Stepwise editing of a nanobody against a DUF86 domain-containing protein

Target, a DUF86 domain-containing protein from a Gammaproteobacteria bacterium: MLDMLNASREAIKFVNGLTYEEFCENRMSQFAVWKSLEIVGEAASRVNIQTKETNAHIPWADIVGMRKHLVHEYFRINLLRVWETVKRDIPILVSQLETLVPPDDE

Starting nanobody, numbered sequentially along the chain: QVQLQESGGGLVQAGGSLRLSCTTSGLTLSTYTLSWFRQAPGEEREFVGAIRWNSDSPDYADSVKGRFTISRDNAKNTFYLQMNSLKTEDTAVYYCAAVGAFLRSMRDDPDYWGQGTQVTVSS

Modelled complex:
Amino acid sequence: MLDMLNASREAIKFVNGLTYEEFCENRMSQFAVWKSLEIVGEAASRVNIQTKETNAHIPWADIVGMRKHLVHEYFRINLLRVWETVKRDIPILVSQLETLVPPDDE
Amino acid sequence: QVQLQESGGGLVQAGGSLRLSCTTSGLTLSTYTLSWFRQAPGEEREFVGAIRWNSDSPDYADSVKGRFTISRDNAKNTFYLQMNSLKTEDTAVYYCAAVGAFLRSMRDDPDYWGQGTQVTVSS
Repeated sequence: MLDMLNASREAIKFVNGLTYEEFCENRMSQFAVWKSLEIVGEAASRVNIQTKETNAHIPWADIVGMRKHLVHEYFRINLLRVWETVKRDIPILVSQLETLVPPDDE
Repeated sequence: QVQLQESGGGLVQAGGSLRLSCTTSGLTLSTYTLSWFRQAPGEEREFVGAIRWNSDSPDYADSVKGRFTISRDNAKNTFYLQMNSLKTEDTAVYYCAAVGAFLRSMRDDPDYWGQGTQVTVSS
């Protein structure tokens, strides 16, 4: 779960300070976000079933499936959906994961 | 197996209030973006508002901001549309809907729809 949290936080950083229009013109930010979301999905697939069942308020199936969609839609990138995922879903996920992973004391 | 069912529609005078309910089954309600749409006769279906998975901050169409409120009760598998200060132009069939999270937009075609409930606002 720490890998999910770290990758989620990185996705937020890569769009920080951008408008959607700036994101659409910034190929490096797009690829960085894309990879971060793949890592989130991959890390979610490695979370054990009991942890997922205990935290059923997190949409585990959608998060795990996100990696497939990113690979499949590479040449048909829906930048708005990627943008909205990072701006709207990922902050909620970070908040939820922070309750499950002890915060850094630093 | 997933079902969404609206209730609470009816006739109301302009300036009045009405509360719609959407009762769900076969969903873990907290993991979906939950939305309301409406369709007036002869018009396209219009987004009204939505509340994202595990969120307390709904988003609204400009035409209803300040008048409508979306909320959810995950324990009852139900979410709501509270409509205040109703206008005749709010007359429509209202639909509840649900869409998965992640790589989805609130305004995308939902995965699941209710059957609709008529709201009629008379002057």

All structures and outcomes below were computed, and none rests on a binding measurement.

Step 1. The starting nanobody, as the parent sequence, received T31D/R104K. T31 in CDR1 had rested against target loop residues H57 and P59, while R104 in CDR3 only grazed target R81, E84 and T85. Predicted affinity was far lower, and the edits were dropped. No reliable complex was obtained. Aspartate may be costly to shield from water against a proline ring, though neither edit was tested alone.

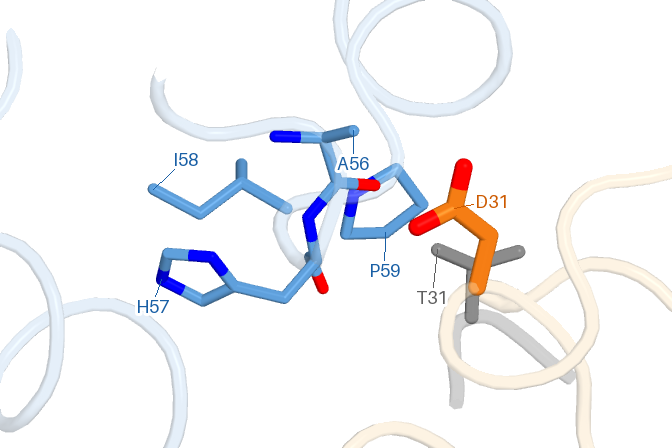
Binder edit T31D beside target A56, H57, I58 and P59, with the old side chain gray, the new one orange and target residues blue. Throughout, dashed lines are the polar contacts of just the one model drawn; the discussion ignores those that don't recur across predictions.

Step 2. N54Y/S105R/D108F altered CDR2 and CDR3. N54 had hydrogen-bonded to target Q96, S105 had brushed target E84, and D108 had formed a salt bridge with target R81. By the model, this variant was much less likely to bind and was discarded. Its placement was uncertain, but exchanging two polar anchors for bulky aromatic rings could have contributed.

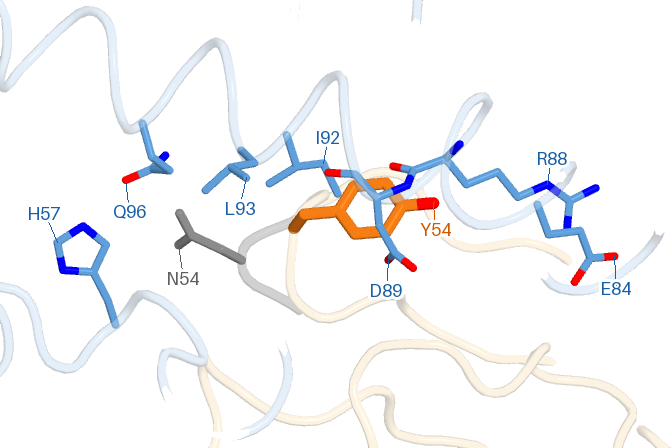
Binder edit N54Y with target residues including H57, I92, L93 and Q96.

Step 3. F102G/R104S/S105E fell within CDR3. F102 had lain among target P59, I63, M66, T85, D89 and L93, with a backbone hydrogen bond to D89, whereas R104 and S105 were peripheral. The edits were predicted to impair binding severely and were not kept. The model found no dependable pose. Glycine would probably leave this largely nonpolar patch unfilled and loosen the loop.

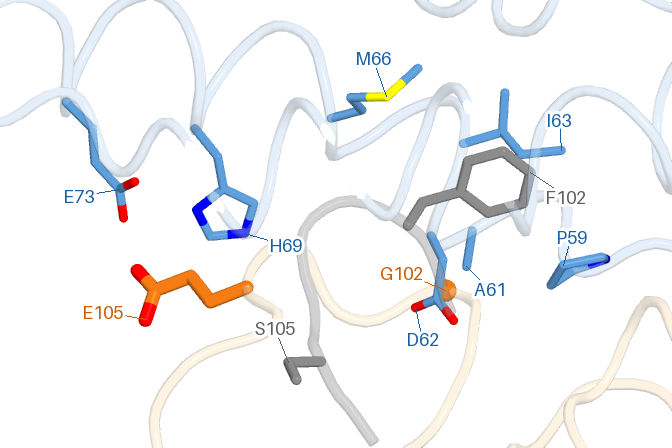
Binder edits F102G/S105E with target residues including P59, D62, I63 and M66.

Step 4. G100R/M106I replaced two CDR3 residues that had made only glancing contact, G100 with target D62 and M106 with target R88. Predicted affinity was higher, and the variant became the parent sequence. R100 lay against D62, and I106 brushed target E84. Binder D109 gained a salt bridge to target R81, while binder A101 lost its backbone hydrogen bond to D62. A long, positive side chain plausibly suited the acidic D62, but the contributions were not separated.

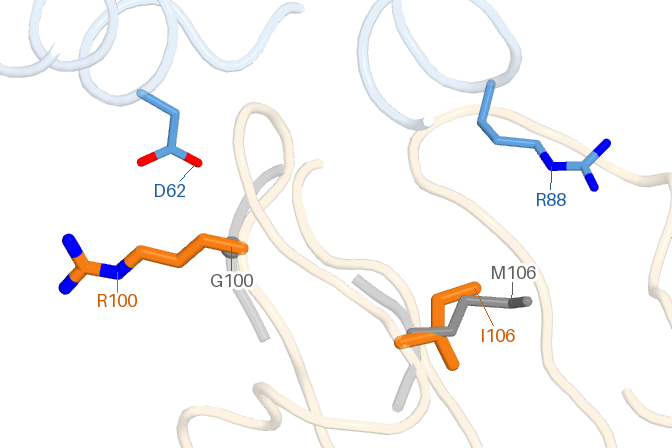
Binder edits G100R/M106I with target D62 and R88.

Step 5. T31D/R100G/I106P changed residues that had touched target H57 and P59 (T31), D62 (R100) and, lightly, E84 (I106). The variant was far inferior by the score, so the parent sequence stood. No binding mode could be trusted. Aspartate again replaced the residue facing the target loop, the arginine beside D62 was gone, and proline may have constrained CDR3 unfavorably.

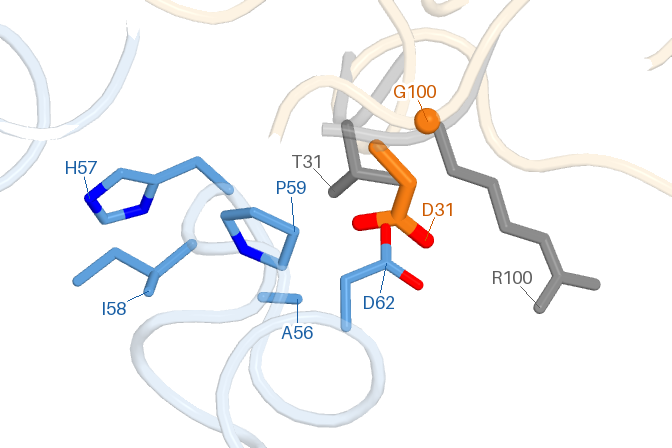
Binder edits T31D/R100G with target A56, H57, I58, P59 and D62.

Step 6. R52K/F102L/D109S was applied next. R52 in CDR2 had pressed against the like-charged target R88, F102 had occupied the patch around target I63 and M66, and D109 had paired with target R81. Predicted affinity fell sharply, and the variant was set aside without a credible pose. Leucine is nonpolar but may fill the patch less completely than a phenyl ring, and serine cannot form a salt bridge.

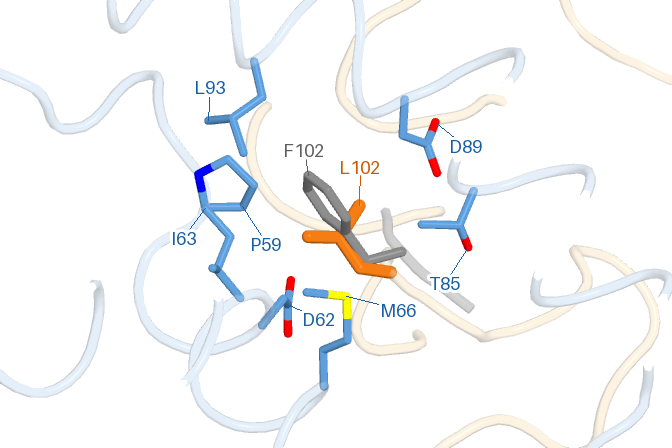
Binder edit F102L with target P59, D62, I63, M66, T85, D89 and L93.

Step 7. N54T/R100K/I106V made three fairly conservative exchanges. N54 had bonded to target Q96, R100 had contacted target D62, and I106 had sat near target E84. The model rated the variant much less likely to bind, and it was dropped. With no reliable complex, the cause remained unclear. Preserving the charge at binder position 100 was not sufficient in this combination.

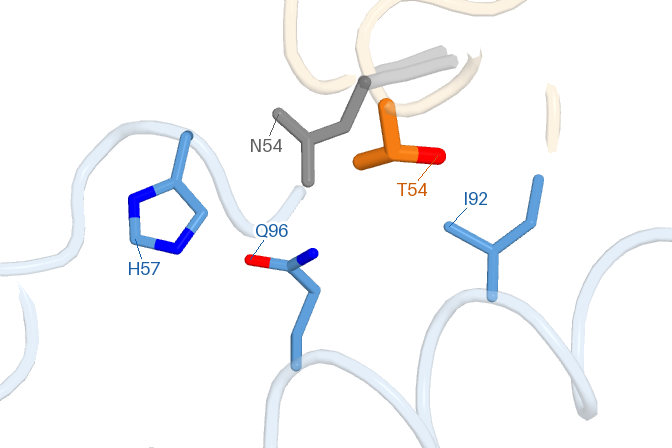
Binder edit N54T with target H57, I92 and Q96.

Step 8. T31L/V99T/A101P spanned CDR1 and CDR3. T31 had rested on target H57 and P59, V99 had no consistent target contact, and A101 had skimmed target P59, D62 and D89. The edits were predicted to improve binding and entered the parent sequence. L31 kept both loop contacts, P101 settled against P59 and D62, and T99 stayed clear of the target. The salt bridge from binder D109 to target R81 was lost. Added nonpolar surface around P59 and a stiffer CDR3 may have outweighed that loss.

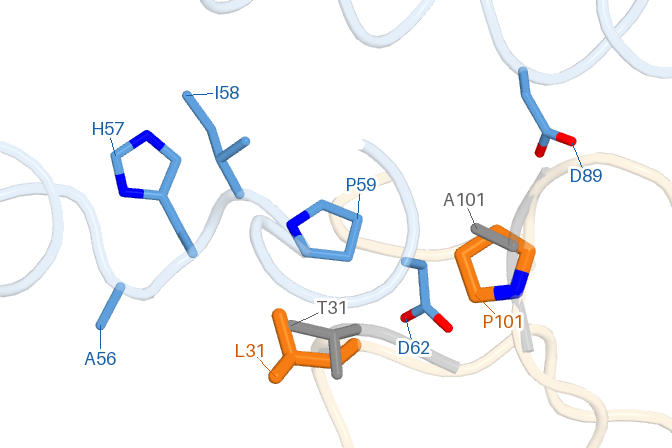
Binder edits T31L/A101P with target residues including H57, P59, D62 and D89.

Step 9. W53D/N54Q/I106H involved CDR2 and CDR3. W53 had covered target P59, I92 and L93 and hydrogen-bonded to target D89. N54 had bonded to target Q96, and I106 had met target E84 through packing and a backbone hydrogen bond. By the score, the variant was greatly inferior and was discarded. D53 only grazed I92, Q54 lay on I92 without the Q96 bond, and H106 contacted target R88. Binder R52 left R88, while binder D109 regained target R81. Losing the indole, which provided both a broad nonpolar face and a hydrogen-bond donor, was a likely cost.

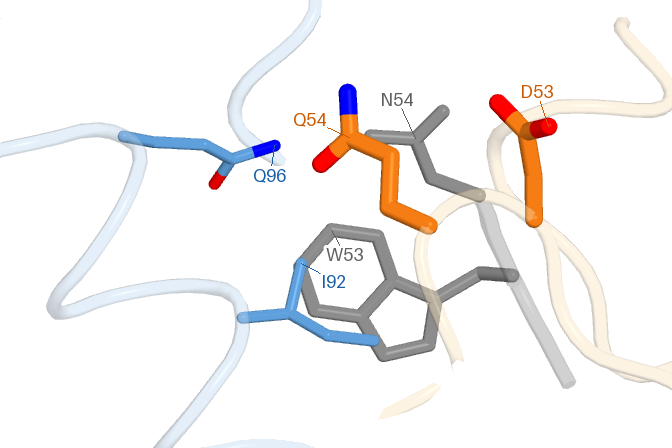
Binder edits W53D/N54Q with target I92 and Q96.

Step 10. P101A/L103F changed the middle of CDR3. P101 had touched target P59 and D62, and L103 had nestled against target M66, L70 and V82, with a backbone hydrogen bond to T85. Predicted affinity was lower, and the parent sequence was retained. A101 touched only P59, while binder F102 picked up D62. F103 kept M66, L70 and the T85 bond but exchanged V82 for target H69 and R81. The ring may have fitted less snugly than leucine, or the loop may have needed the rigidity of proline.

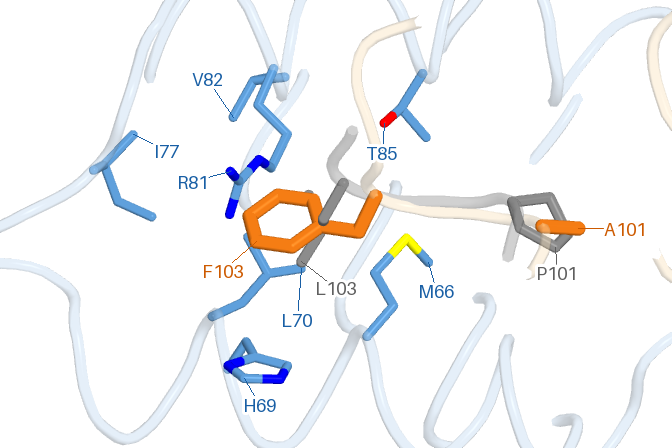
Binder edits P101A/L103F with target residues including M66, H69, L70, R81 and V82.

Step 11. W53V/R100D/L103Y replaced the tryptophan over target P59, I92 and L93, the arginine by then salt-bridged to target D62, and the leucine against target M66, L70 and V82. The variant was far less likely to bind, by the model, and was not kept. The nanobody adopted a different pose. V53 contacted target F31, D100 bonded to target R27 and R76, and Y103 lay along target H72, R76, I77 and N78, pairing its backbone with I77 and L79. Reduced nonpolar cover and a negative charge facing D62 probably disfavored the original site.

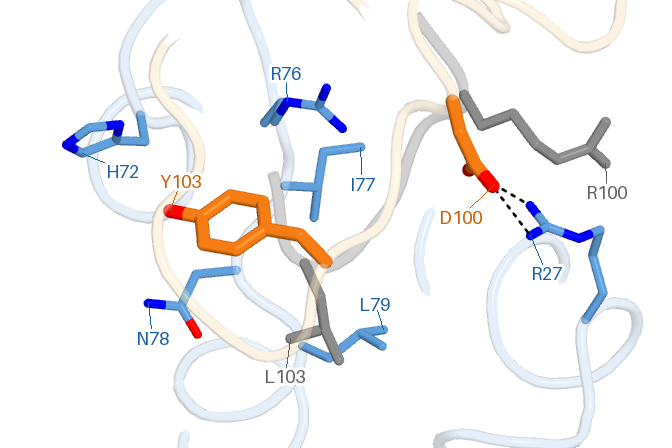
Binder edits R100D/L103Y with target R27, H72, R76, I77, N78 and L79.

Step 12. F102Q/L103Y/S105N returned to CDR3. F102 and L103 had together covered the surface from target P59 and I63 to L70 and V82, and S105 had rested on target L80 and R81. A severe impairment of binding was predicted, and the edits were dropped. No convincing complex emerged. An amide and a phenolic hydroxyl would both need hydrogen-bond partners, which this mostly nonpolar surface may not supply.

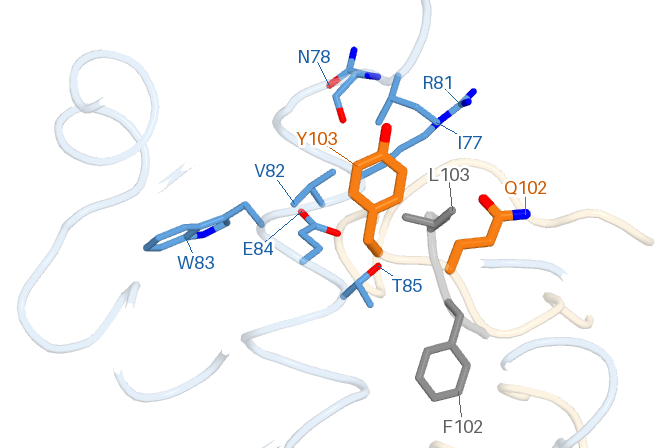
Binder edits F102Q/L103Y with target residues including I77, R81, V82 and T85.

Step 13. R104L/I106V altered R104, which had lightly touched target R81, E84 and T85, and I106, which had packed against E84 and bonded to it through the backbone. Predicted affinity was much lower, leaving the parent sequence unchanged. Both new residues merely brushed R81, and binder F102 gained contact with target D62. The lost E84 interactions may have mattered, as may the removal of a positive charge near that glutamate.

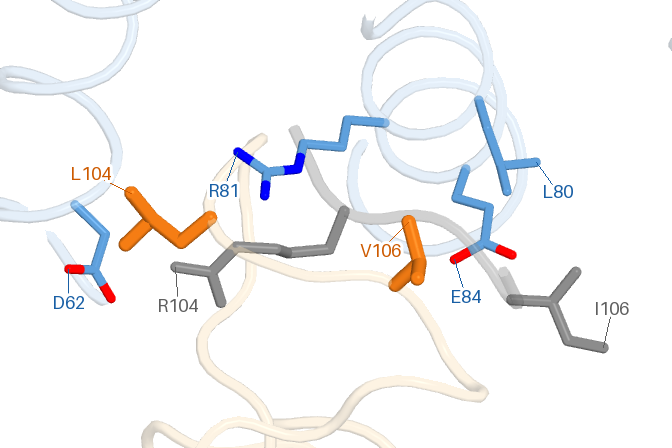
Binder edits R104L/I106V with target D62, L80, R81 and E84.

Step 14. F102D/I106V changed the phenylalanine among target P59, I63, M66 and L93, together with the isoleucine at target E84. This variant was far inferior by the score and was abandoned. The model could not place it reliably. A carboxylate among nonpolar residues and close to target D89 would probably be unfavorable, although I106V had also accompanied large predicted losses in steps 7 and 13.

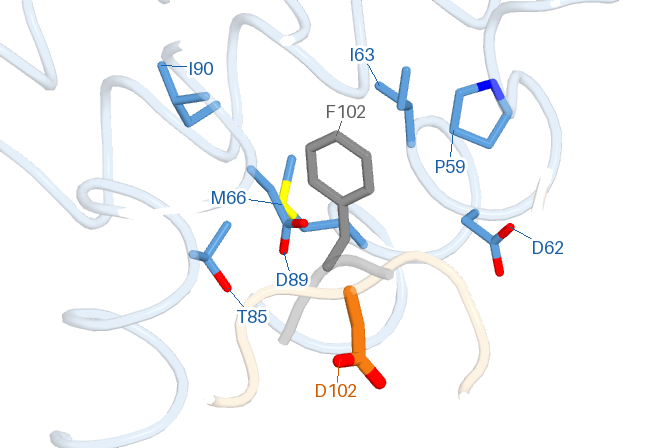
Binder edit F102D with target residues including P59, I63, M66, T85 and D89.

Step 15. R52Y/N54G/R104K was applied to CDR2 and CDR3. R52 had lain on target I92 and the like-charged R88, N54 had bonded to target Q96, and R104 had skimmed target R81, E84 and T85. By the model, the variant was more likely to bind, and it became the parent sequence. Y52 kept both contacts, G54 bonded to Q96 through its backbone, and K104 remained peripheral. Binder S55 gained contact with I92, and binder D109 again formed a salt bridge with R81. Tyrosine plausibly relieved charge repulsion while preserving packing, and glycine may have let CDR2 settle closer. The presence of R104K here suggested that T31D was the more probable liability in step 1.

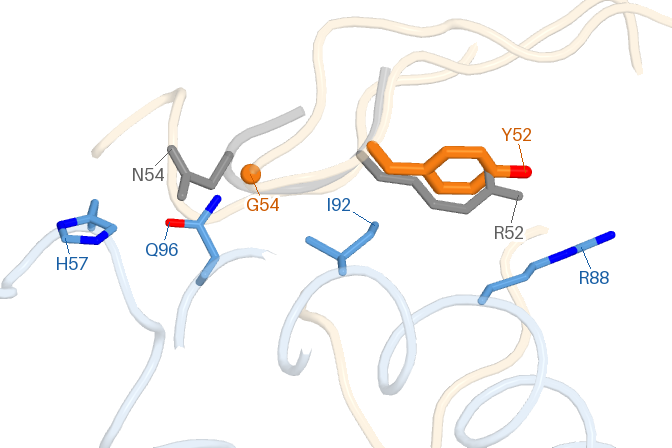
Binder edits R52Y/N54G with target H57, R88, I92 and Q96.

Step 16. P101Y/R107W put aromatic residues into CDR3. P101 had rested on target P59, and R107 had stood near the like-charged target R88. The pair was predicted to impair binding greatly and was not kept. No trustworthy pose was found. Any relief of repulsion may have been outweighed by crowding or by loss of the proline's constraint on the loop.

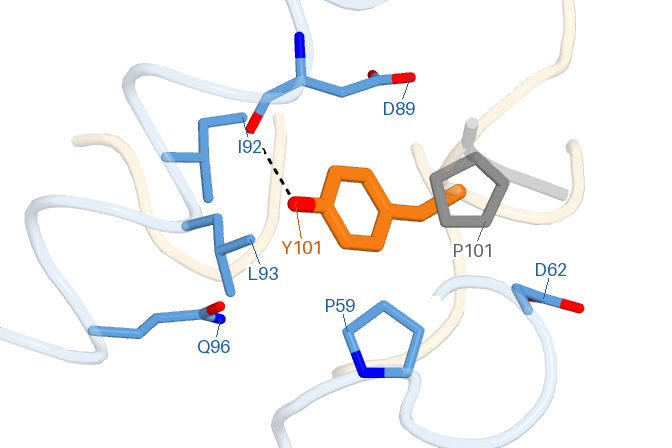
Binder edit P101Y with target residues including P59, D62, D89 and I92.

The best design was that of step 15, which carried T31L/R52Y/N54G/V99T/G100R/A101P/R104K/M106I from steps 4, 8 and 15. Its predicted affinity was far higher than that of the starting nanobody, and its interface was modelled with confidence.

Final sequence: QVQLQESGGGLVQAGGSLRLSCTTSGLTLSLYTLSWFRQAPGEEREFVGAIYWGSDSPDYADSVKGRFTISRDNAKNTFYLQMNSLKTEDTAVYYCAATRPFLKSIRDDPDYWGQGTQVTVSS

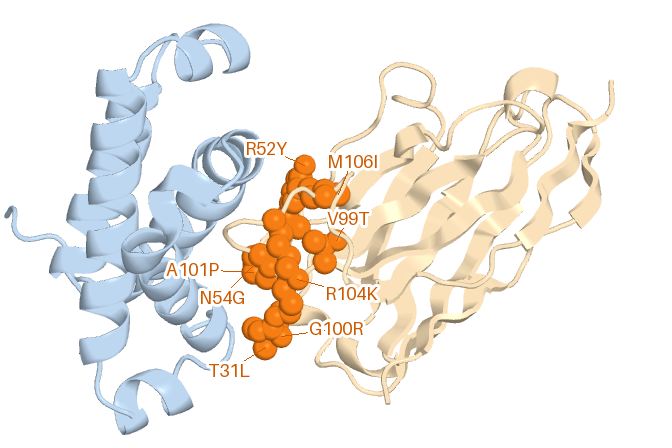
The whole final complex, with the target pale blue, the binder pale orange and side chains that differ from the start shown as orange spheres.

The predictions favored a nonpolar core on the target's helices and adjoining loop. Binder F102 covered target P59, I63, M66 and L93, binder L103 met M66, L70 and V82, and binder W53 lay over P59, I92 and L93. Hydrogen bonds to target D89 and T85 secured these residues. Around this core, the model preferred leucine at binder position 31 and proline at 101, both against target P59.

At the rim, the favored pairings were binder R100 with target D62, neutral aromatic Y52 with target R88 and I92, and D109 with target R81. Binder G54 and I106 supplied backbone bonds to target Q96 and E84, and position 104 kept a positive charge.

The predictions argued against smaller or polar residues at binder positions 53 and 102, aromatic rings at 101 and 103, aspartate at 31 or 100, and valine at 106. Because every step combined several edits, these preferences remained inferences about the individual positions.